The starting design is an 84-residue minibinder that rests its third helix and the following loop against a peptidyl-prolyl cis-trans isomerase from Geodermatophilaceae. All structures and outcomes here are computed predictions, and none comes from an assay.

Target: MGEKPEVPASEEPAPDELVVEDVVVGDGAEAVEGTTAEVKYVGAFYETGEEFDSSWNQGEDYTIPVPLGQGRVIPGFEQGIEGMQVGGRRVVTIPSDLGYGPSGQGPIPGDATLVFVIDLVEVVG

Starting binder: NAFEYYYHSKNILLRLLGRVYMALEEVVEAFENGEISRKEYKAELERVYGRAFSLYLLFEIETEEEREFMRELFEMLRELIARQ

Predicted starting complex, target first:
């Protein structure tokens, strides 16, 4: 049973490459190309830690399926999940070129560095 | 209806959007049948909106069908929420 994580603000310079940090290394199935990862996440802005989206608001049993290796989701999110094992939690810091780029999307401004805390709940396929 | 068709779609984004629409229908029906209060209804609409919003942010739109369904779903959600 995991708890919804909080994302701290950072005064460190935003990284210009994807940064992946395991908070918990899972012991289950590995998320690899050709499979679908069922995940929970919090998405926040790097500098402020302010949340812009969260799957946790949908309840404990809600997961989002992410097909891996197909380019169906933003690149940094997919790349951050690859190699996770079920039961794991990662902090994935996504530079804008692997996120929403110079244009942004919705409430996410252009050139935004994002932090996703991702829990891998299940691997299907 | 067309949204129920998407619920079973092999296109993953259309399938997920179809499931959001079905959740929306369940919430509207519960309110119309008096099973939930207006306060509960408003909260449930926001939750359904959040599911659609997550798909909008995370998934790459690949087809006009995906774009049209996404737009239609958000139009319905925004209209229903605004009336509360």
């Amino acid at each position: 049973m995991g708890e919804k994580p909080e994302v701290p603000a950072s005064e460190e310079p935003a990284p210009d490459e994807l940064v992946v940090e395991d908070v918990v290394v899972g012991d289950g199935a590995e998320a690899v190309e050709g499979t679908t990862a069922e995940v929970k996440y919090v998405g926040a802005f790097y500098e402020t830690g302010e949340e812009f989206d969260s799957s946790w608001n949908q309840g404990e049993d809600y997961t989002i399926p992410v097909p891996l290796g197909q380019g169906r989701v933003i690149p940094g999110f997919e790349q951050g999940i690859e190699g996770m094992q079920v039961g794991g939690r990662r902090v994935v810091t996504i530079p804008s070129d692997l996120g929403y780029g110079p244009s942004g999307q919705g409430p996410i401004p252009g050139d935004a560095t994002l932090v996703f805390v991702i829990d891998l709940v299940e691997v299907v396929g | 209806n067309a949204f129920e068709y998407y619920y079973h779609s092999k296109n993953i984004l259309l399938r997920l959007l179809g499931r959001v629409y079905m959740a929306l229908e369940e919430v509207v029906e519960a309110f119309e049948n008096g099973e939930i209060s207006r306060k509960e209804y408003k909260a449930e609409l926001e939750r359904v909106y959040g599911r659609a919003f997550s798909l909008y942010l995370l998934f790459e739109i690949e087809t006009e069908e995906e774009r049209e369904f996404m737009r239609e779903l958000f139009e319905m959600l925004r209209e229903l929420i605004a009336r509360q």

Residues are the binder's unless marked as the target's. Leu58 sits among target Tyr41, Phe77 and Phe116, Ser54 hydrogen-bonds to target Tyr41 and Asp53, and Glu62 and Glu66 form salt bridges with target Arg72. Each candidate is built on and compared with the reference, the best design so far.

Q: Should R51L+F53V+F59A+E62W be avoided? Arg51 touches target Gln58 and Tyr62, Phe53 target Asp53 and Pro107, Phe59 target Pro67, Arg72 and Val73, and Glu62 target Arg72.

A: Yes, predicted binding drops sharply. No reliable placement emerges, perhaps because two aromatic rings and a salt bridge disappear together.

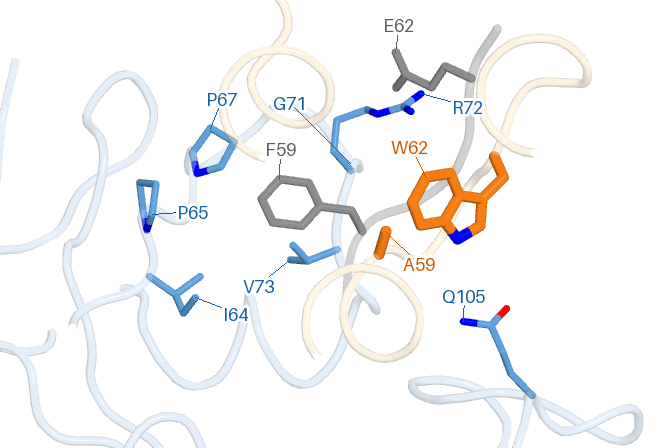
F59A and E62W near target Pro67, Arg72 and Val73, with old side chains gray, new ones orange and target residues blue. These views use one predicted model apiece and draw its polar contacts as dashes; the text goes by what most predictions agree on, which may be fewer bonds.

Q: What does L16I+L57W+E60L+E66A do to binding? Leu16 touches target Pro65, Leu57 target Phe52, Asp53, Tyr100 and Ile108, and both glutamates target Arg72.

A: It severely impairs modelled binding and leaves the binder's position uncertain. Tryptophan may overcrowd position 57, and alanine cannot form a salt bridge.

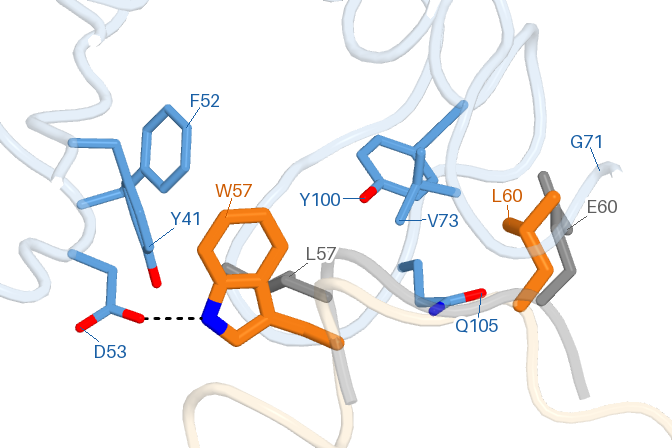
L57W and E60L near target Phe52, Val73 and Tyr100.

Q: Verdict on N1G+R51K+S54N+E60I? Asn1 has no lasting contact, Arg51 meets target Gln58 and Tyr62, Ser54 target Tyr41 and Asp53, and Glu60 target Arg72 and Val73.

A: Beneficial in the prediction, so all four mutations enter the reference. Asn54 keeps serine's partners, adds hydrogen bonds to target Gln58 and the target Ser54 backbone, and touches target Ile64. Ile60 also reaches target Ile74, while Arg47 loses a backbone bond. Asparagine's amide, both donor and acceptor, plausibly suits this polar patch, though its effect is not isolated.

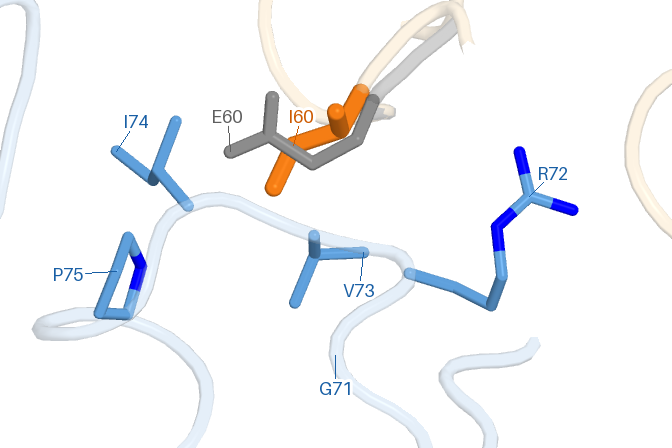
E60I beside target Arg72, Val73 and Ile74.

Q: Does R47Y+F53K+L57F+E62D gain or lose affinity? Arg47 grazes target Asn57 and Gln58, Phe53 meets target Asp53 and Pro107, Leu57 target Phe52 and Ile108, and Glu62 target Arg72.

A: It loses predicted affinity. Phe57 adds contact with target Pro107, but Lys53 hardly reaches the target, and Asp62 keeps the salt bridge without the packing. The lost packing may be the cause.

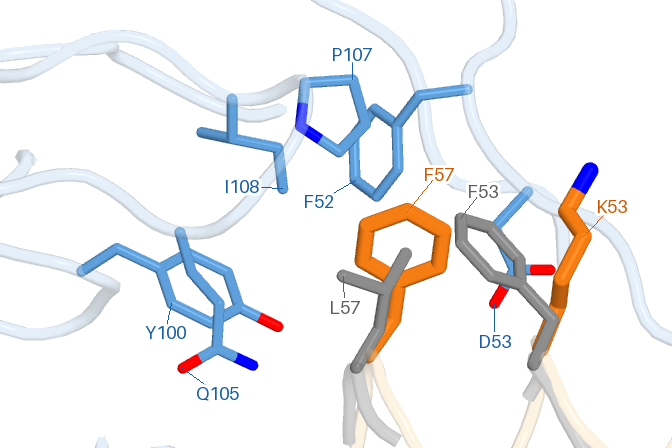
L57F and F53K near target Phe52, Asp53 and Pro107.

Q: True or false: R47E+K51L+I60L+E66S binds about as well as the reference? Arg47 and Lys51 lie by target Gln58, Ile60 spans target Arg72 to Ile74, and Glu66 pairs with target Arg72.

A: False; it is predicted to bind far worse. Both leucines retain the packing, but Ser66 loses the salt bridge, Leu60 one backbone bond, and Asn54 its bond to target Gln58. These polar losses probably add up.

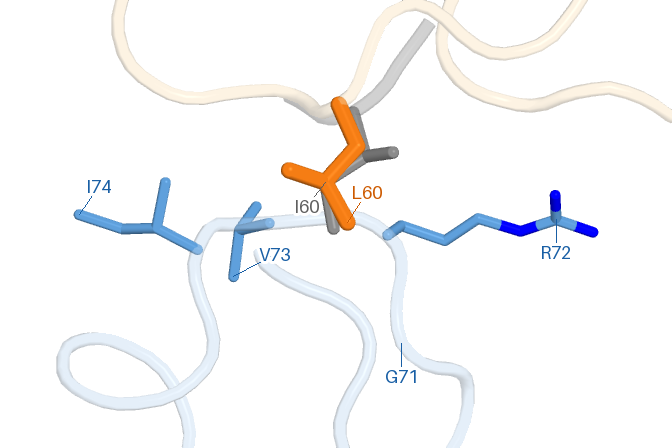
I60L beside target Arg72, Val73 and Ile74.

Q: Should R47N+G50A+K51F+Y56W be avoided? Arg47, Gly50 and Lys51 border target Gln58, and Tyr56 hydrogen-bonds to the target Gly106 backbone.

A: Yes, computed binding drops. Trp56 still packs but lacks that bond, and Phe51 and Asn54 both lose target Gln58. This suggests that ring bulk cannot replace polar groups here.

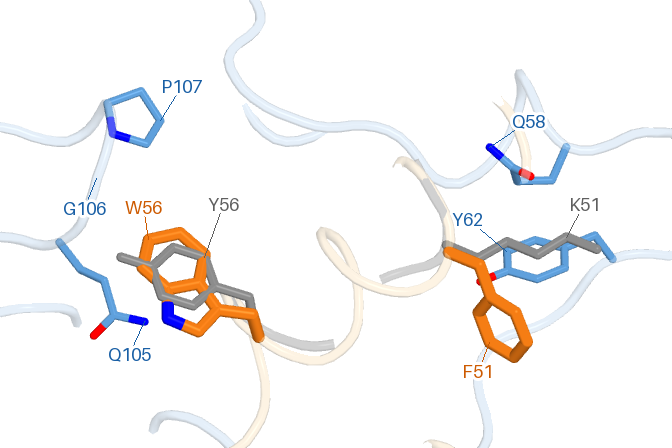
Y56W and K51F near target Gln58, Tyr62 and Gly106.

Q: How does R47Q+F53S+Y56R+L58Q affect binding? Arg47 skims target Gln58, Phe53 touches target Pro107, Tyr56 target Gln105 and Gly106, and Leu58 fills the target's aromatic pocket.

A: It greatly weakens predicted binding. Gln58 bonds to target Asp53 but loses target Ile64, Phe116 and the backbone bond to target Ile74. Ser53 and Arg56 also shed packing. Placing an amide in a largely nonpolar pocket is probably costly.

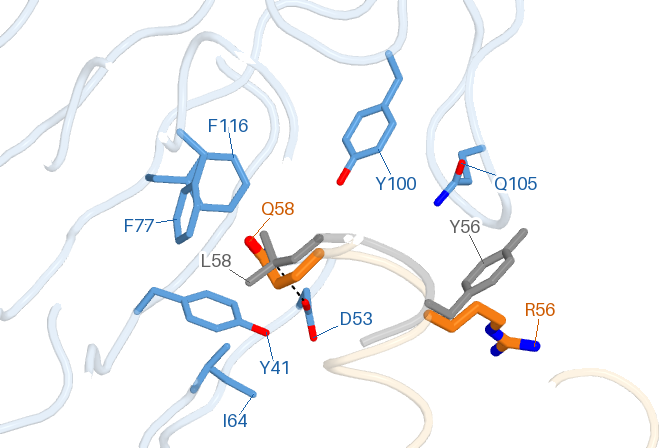
L58Q and Y56R near target Tyr41, Phe77 and Gln105.

Q: Verdict on L16A+M22V+K39E+I60E? Leu16 rests on target Pro65 and Ile60 on target Arg72 to Ile74, while the others have no stable partner.

A: Neutral in the model, so the reference stands. Ala16 recedes, and Glu60 loses target Ile74 but keeps its backbone bonds. Since glutamate returns without evident cost, isoleucine probably does not drive the earlier gain.

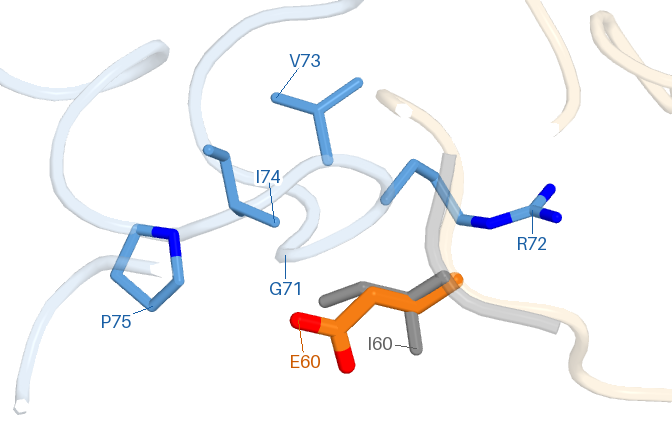
I60E beside target Arg72, Val73 and Ile74.

Q: Does F3Y+F53Y+I60M+I81L gain or lose affinity? Phe53 touches target Asp53 and Pro107, and Ile60 target Arg72 to Ile74. Phe3 and Ile81 are off the interface.

A: Neither; predicted affinity is conserved. Tyr53 retains target Pro107 and Met60 keeps all of isoleucine's contacts, so both seem adequate substitutes.

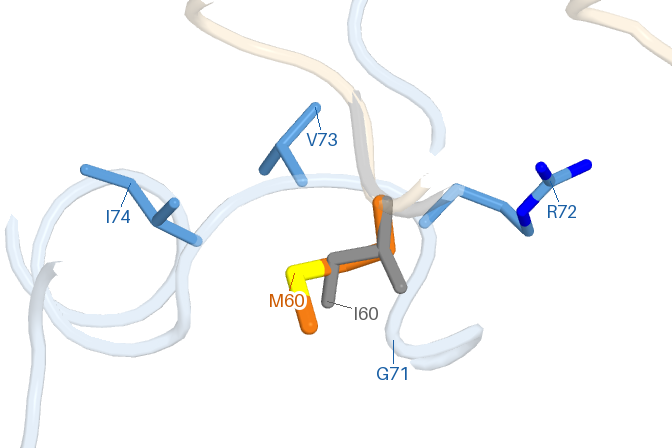
I60M beside target Arg72, Val73 and Ile74.

Q: True or false: N54D+Y56L+E62L+E66A roughly matches the reference? Asn54's partners include target Asp53, Tyr56 holds target Gln105 and Gly106, and both glutamates pair with target Arg72.

A: False; modelled binding is far worse, with no dependable pose. Asp54 may repel target Asp53, and neither salt bridge can form.

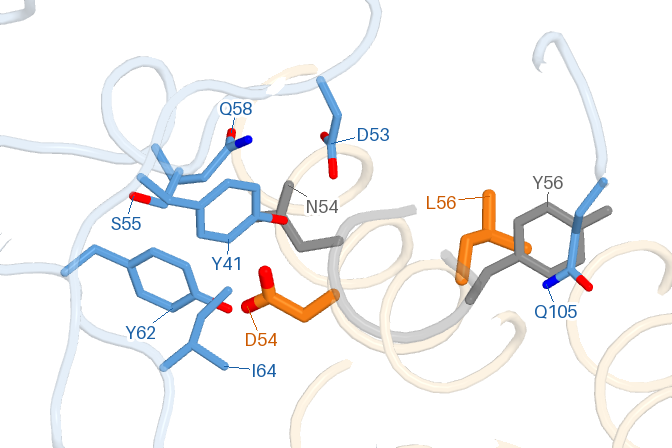
N54D and Y56L, overlaid on the reference's pose, near target Tyr41, Asp53 and Gln105.

Q: Should F3Y+L17I+F53Y+R78E be avoided? Only Phe53 makes steady contact, with target Asp53 and Pro107.

A: Not necessarily; the prediction is neutral. Tyr53 again keeps only target Pro107, suggesting that a ring against that proline suffices.

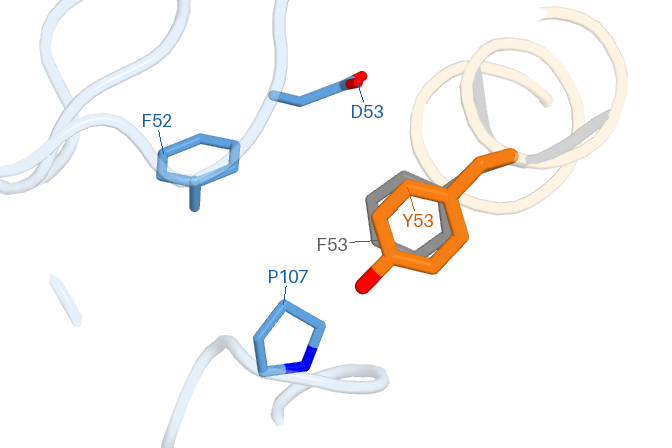
F53Y near target Phe52, Asp53 and Pro107.

Q: What does N11D+L16T+V28T+E68K do to binding? Asn11 brushes target Arg72, Leu16 touches target Pro65, and the others lack lasting contacts.

A: It leaves expected binding about unchanged. Thr16 keeps its partner and Asp11 forms a salt bridge with target Arg72, which may add little because two glutamates already serve that charge.

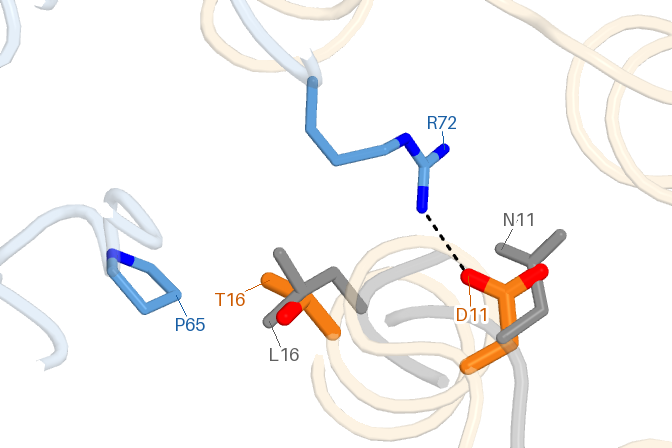
L16T and N11D near target Pro65 and Arg72.

Q: Verdict on R47T+G50T+N54L+Y56N? Arg47 and Gly50 graze target Gln58, Asn54 bonds to target Tyr41, Asp53, Ser54 and Gln58, and Tyr56 lies against target Gln105 and Gly106.

A: Strongly detrimental, as computed. Both threonines engage target Gln58, but Leu54 merely leans on target Asp53, and Asn56 keeps only its backbone bond. Losing the hydrogen-bond network and tyrosine's ring is the likely cost.

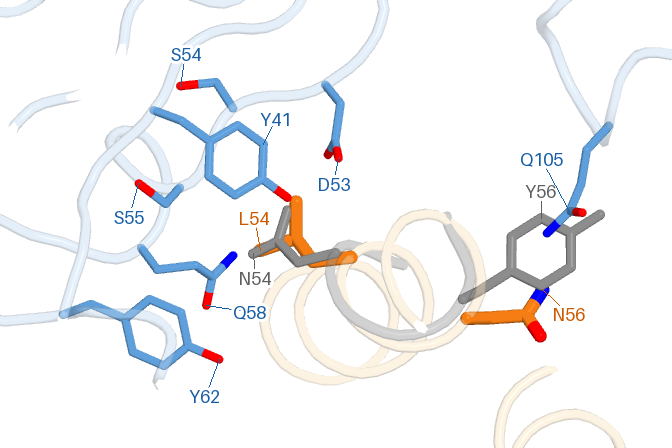
N54L and Y56N near target Tyr41, Asp53 and Gln105.

Q: Does L13W+L16Y+L58M+I60H gain or lose affinity? Leu13 skims target Arg72, Leu16 touches target Pro65, Leu58 occupies the pocket with a backbone bond to target Ile74, and Ile60 spans target Arg72 to Ile74.

A: It loses much of its predicted affinity, although Trp13, Tyr16 and His60 all add contacts. Met58 stays in the pocket but loses the backbone bond. The binder may be seated less well, though the contacts do not clearly explain so large a drop.

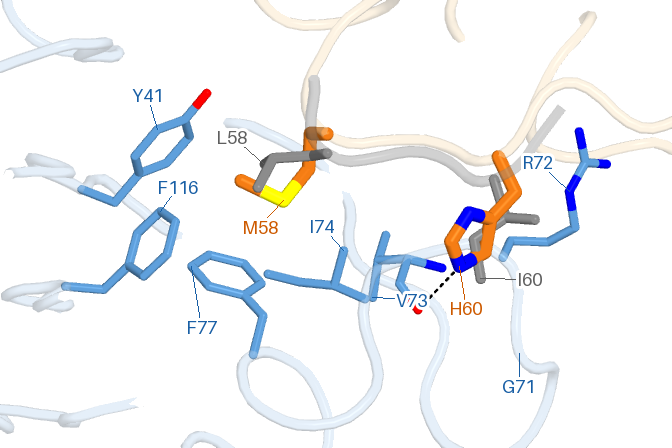
L58M and I60H near target Tyr41, Ile74 and Phe116.

Q: True or false: N11W+I12L+I60F+E66Y and the reference bind about equally? Ile12 touches target Pro67, while Asn11, Ile60 and Glu66 surround target Arg72.

A: False; predicted binding is much weaker. Tyr66 loses the salt bridge, and Phe60 trades packing against target Arg72 and Val73 for target Tyr100. Tyr56 also loses target Gly106. The large rings may disturb the fit around the target's arginine.

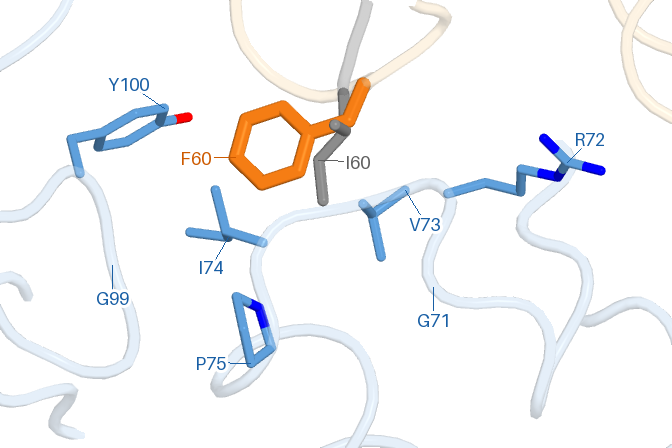
I60F near target Arg72, Ile74 and Tyr100.

Q: Should N11D+L16A+I60E+R71E be avoided? Asn11 brushes target Arg72, Leu16 meets target Pro65, Ile60 target Arg72 to Ile74, and Arg71 nothing consistently.

A: Not necessarily; computed binding holds about level. Asp11 gains its salt bridge while Ala16 and Glu60 give up some packing. These effects may be small or may cancel.

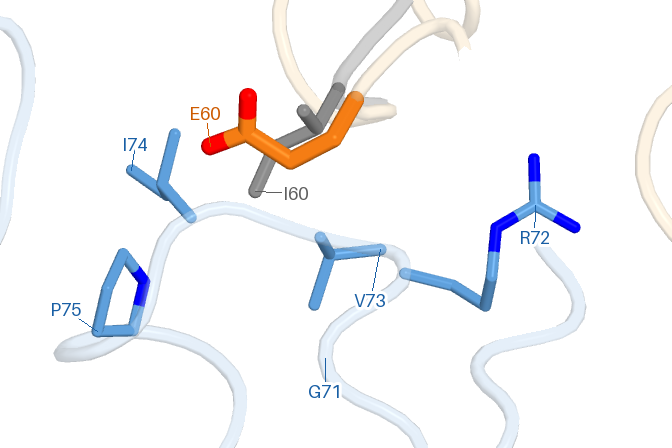
I60E beside target Arg72, Val73 and Ile74.

Q: How does N11D+G18Y+A52L+L80T affect binding? Asn11 lightly touches target Arg72, and the others make no steady contact.

A: It enhances predicted binding and becomes the reference. Asp11 pairs with target Arg72, while the other three stay off the interface. That bridge also appears in neutral candidates, so contacts alone do not explain the gain. Changes in the binder's own helix packing might contribute.

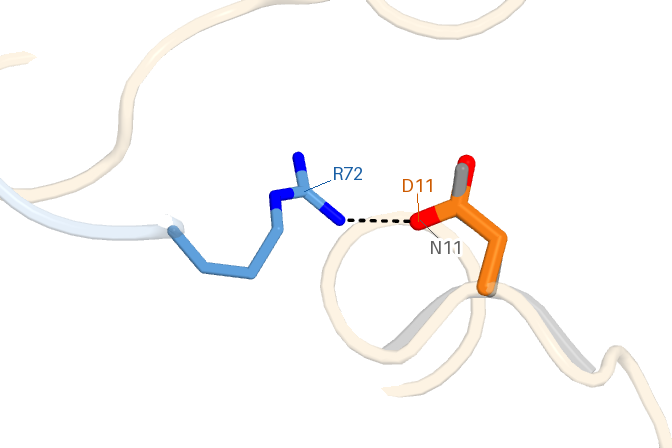
N11D beside target Arg72.

The best design overall carries N1G+N11D+G18Y+R51K+A52L+S54N+E60I+L80T. It is predicted to bind better than the start, with a confidently modelled interface.

Final binder: GAFEYYYHSKDILLRLLYRVYMALEEVVEAFENGEISRKEYKAELERVYGKLFNLYLLFIIETEEEREFMRELFEMLRETIARQ

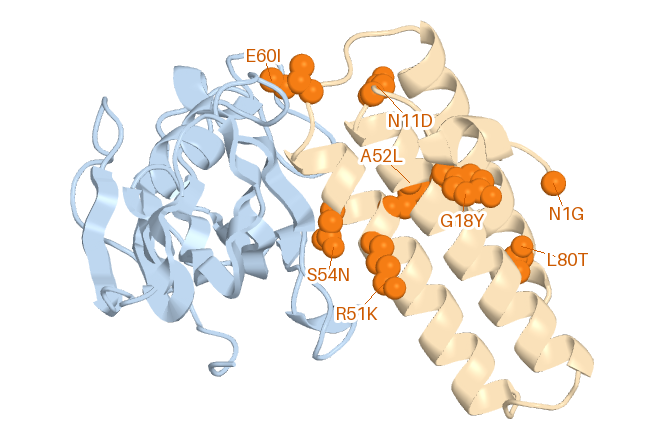
The final complex, with the target pale blue, the binder pale orange and side chains that differ from the start as orange spheres.

Because mutations come in groups, preferences at single positions are inferences. The predictions favor an interface carried by the third helix and its following loop: Phe or Tyr at 53 against target Pro107, Asn54 in the polar patch around target Asp53, Tyr56 bonded to target Gly106, and leucines at 57 and 58 against the target's aromatic residues. They also favor keeping Phe59, the backbone bonds from position 60, and acidic side chains around target Arg72, namely Glu62, Glu66 and possibly Asp11. Position 60 tolerates Ile, Met or Glu, and position 16 tolerates Ala or Thr. The predictions disfavor combinations that put Asp or Leu at 54, replace Tyr56 or Leu58, enlarge Leu57, place Leu, His or Phe at 60, or remove the salt bridges to target Arg72.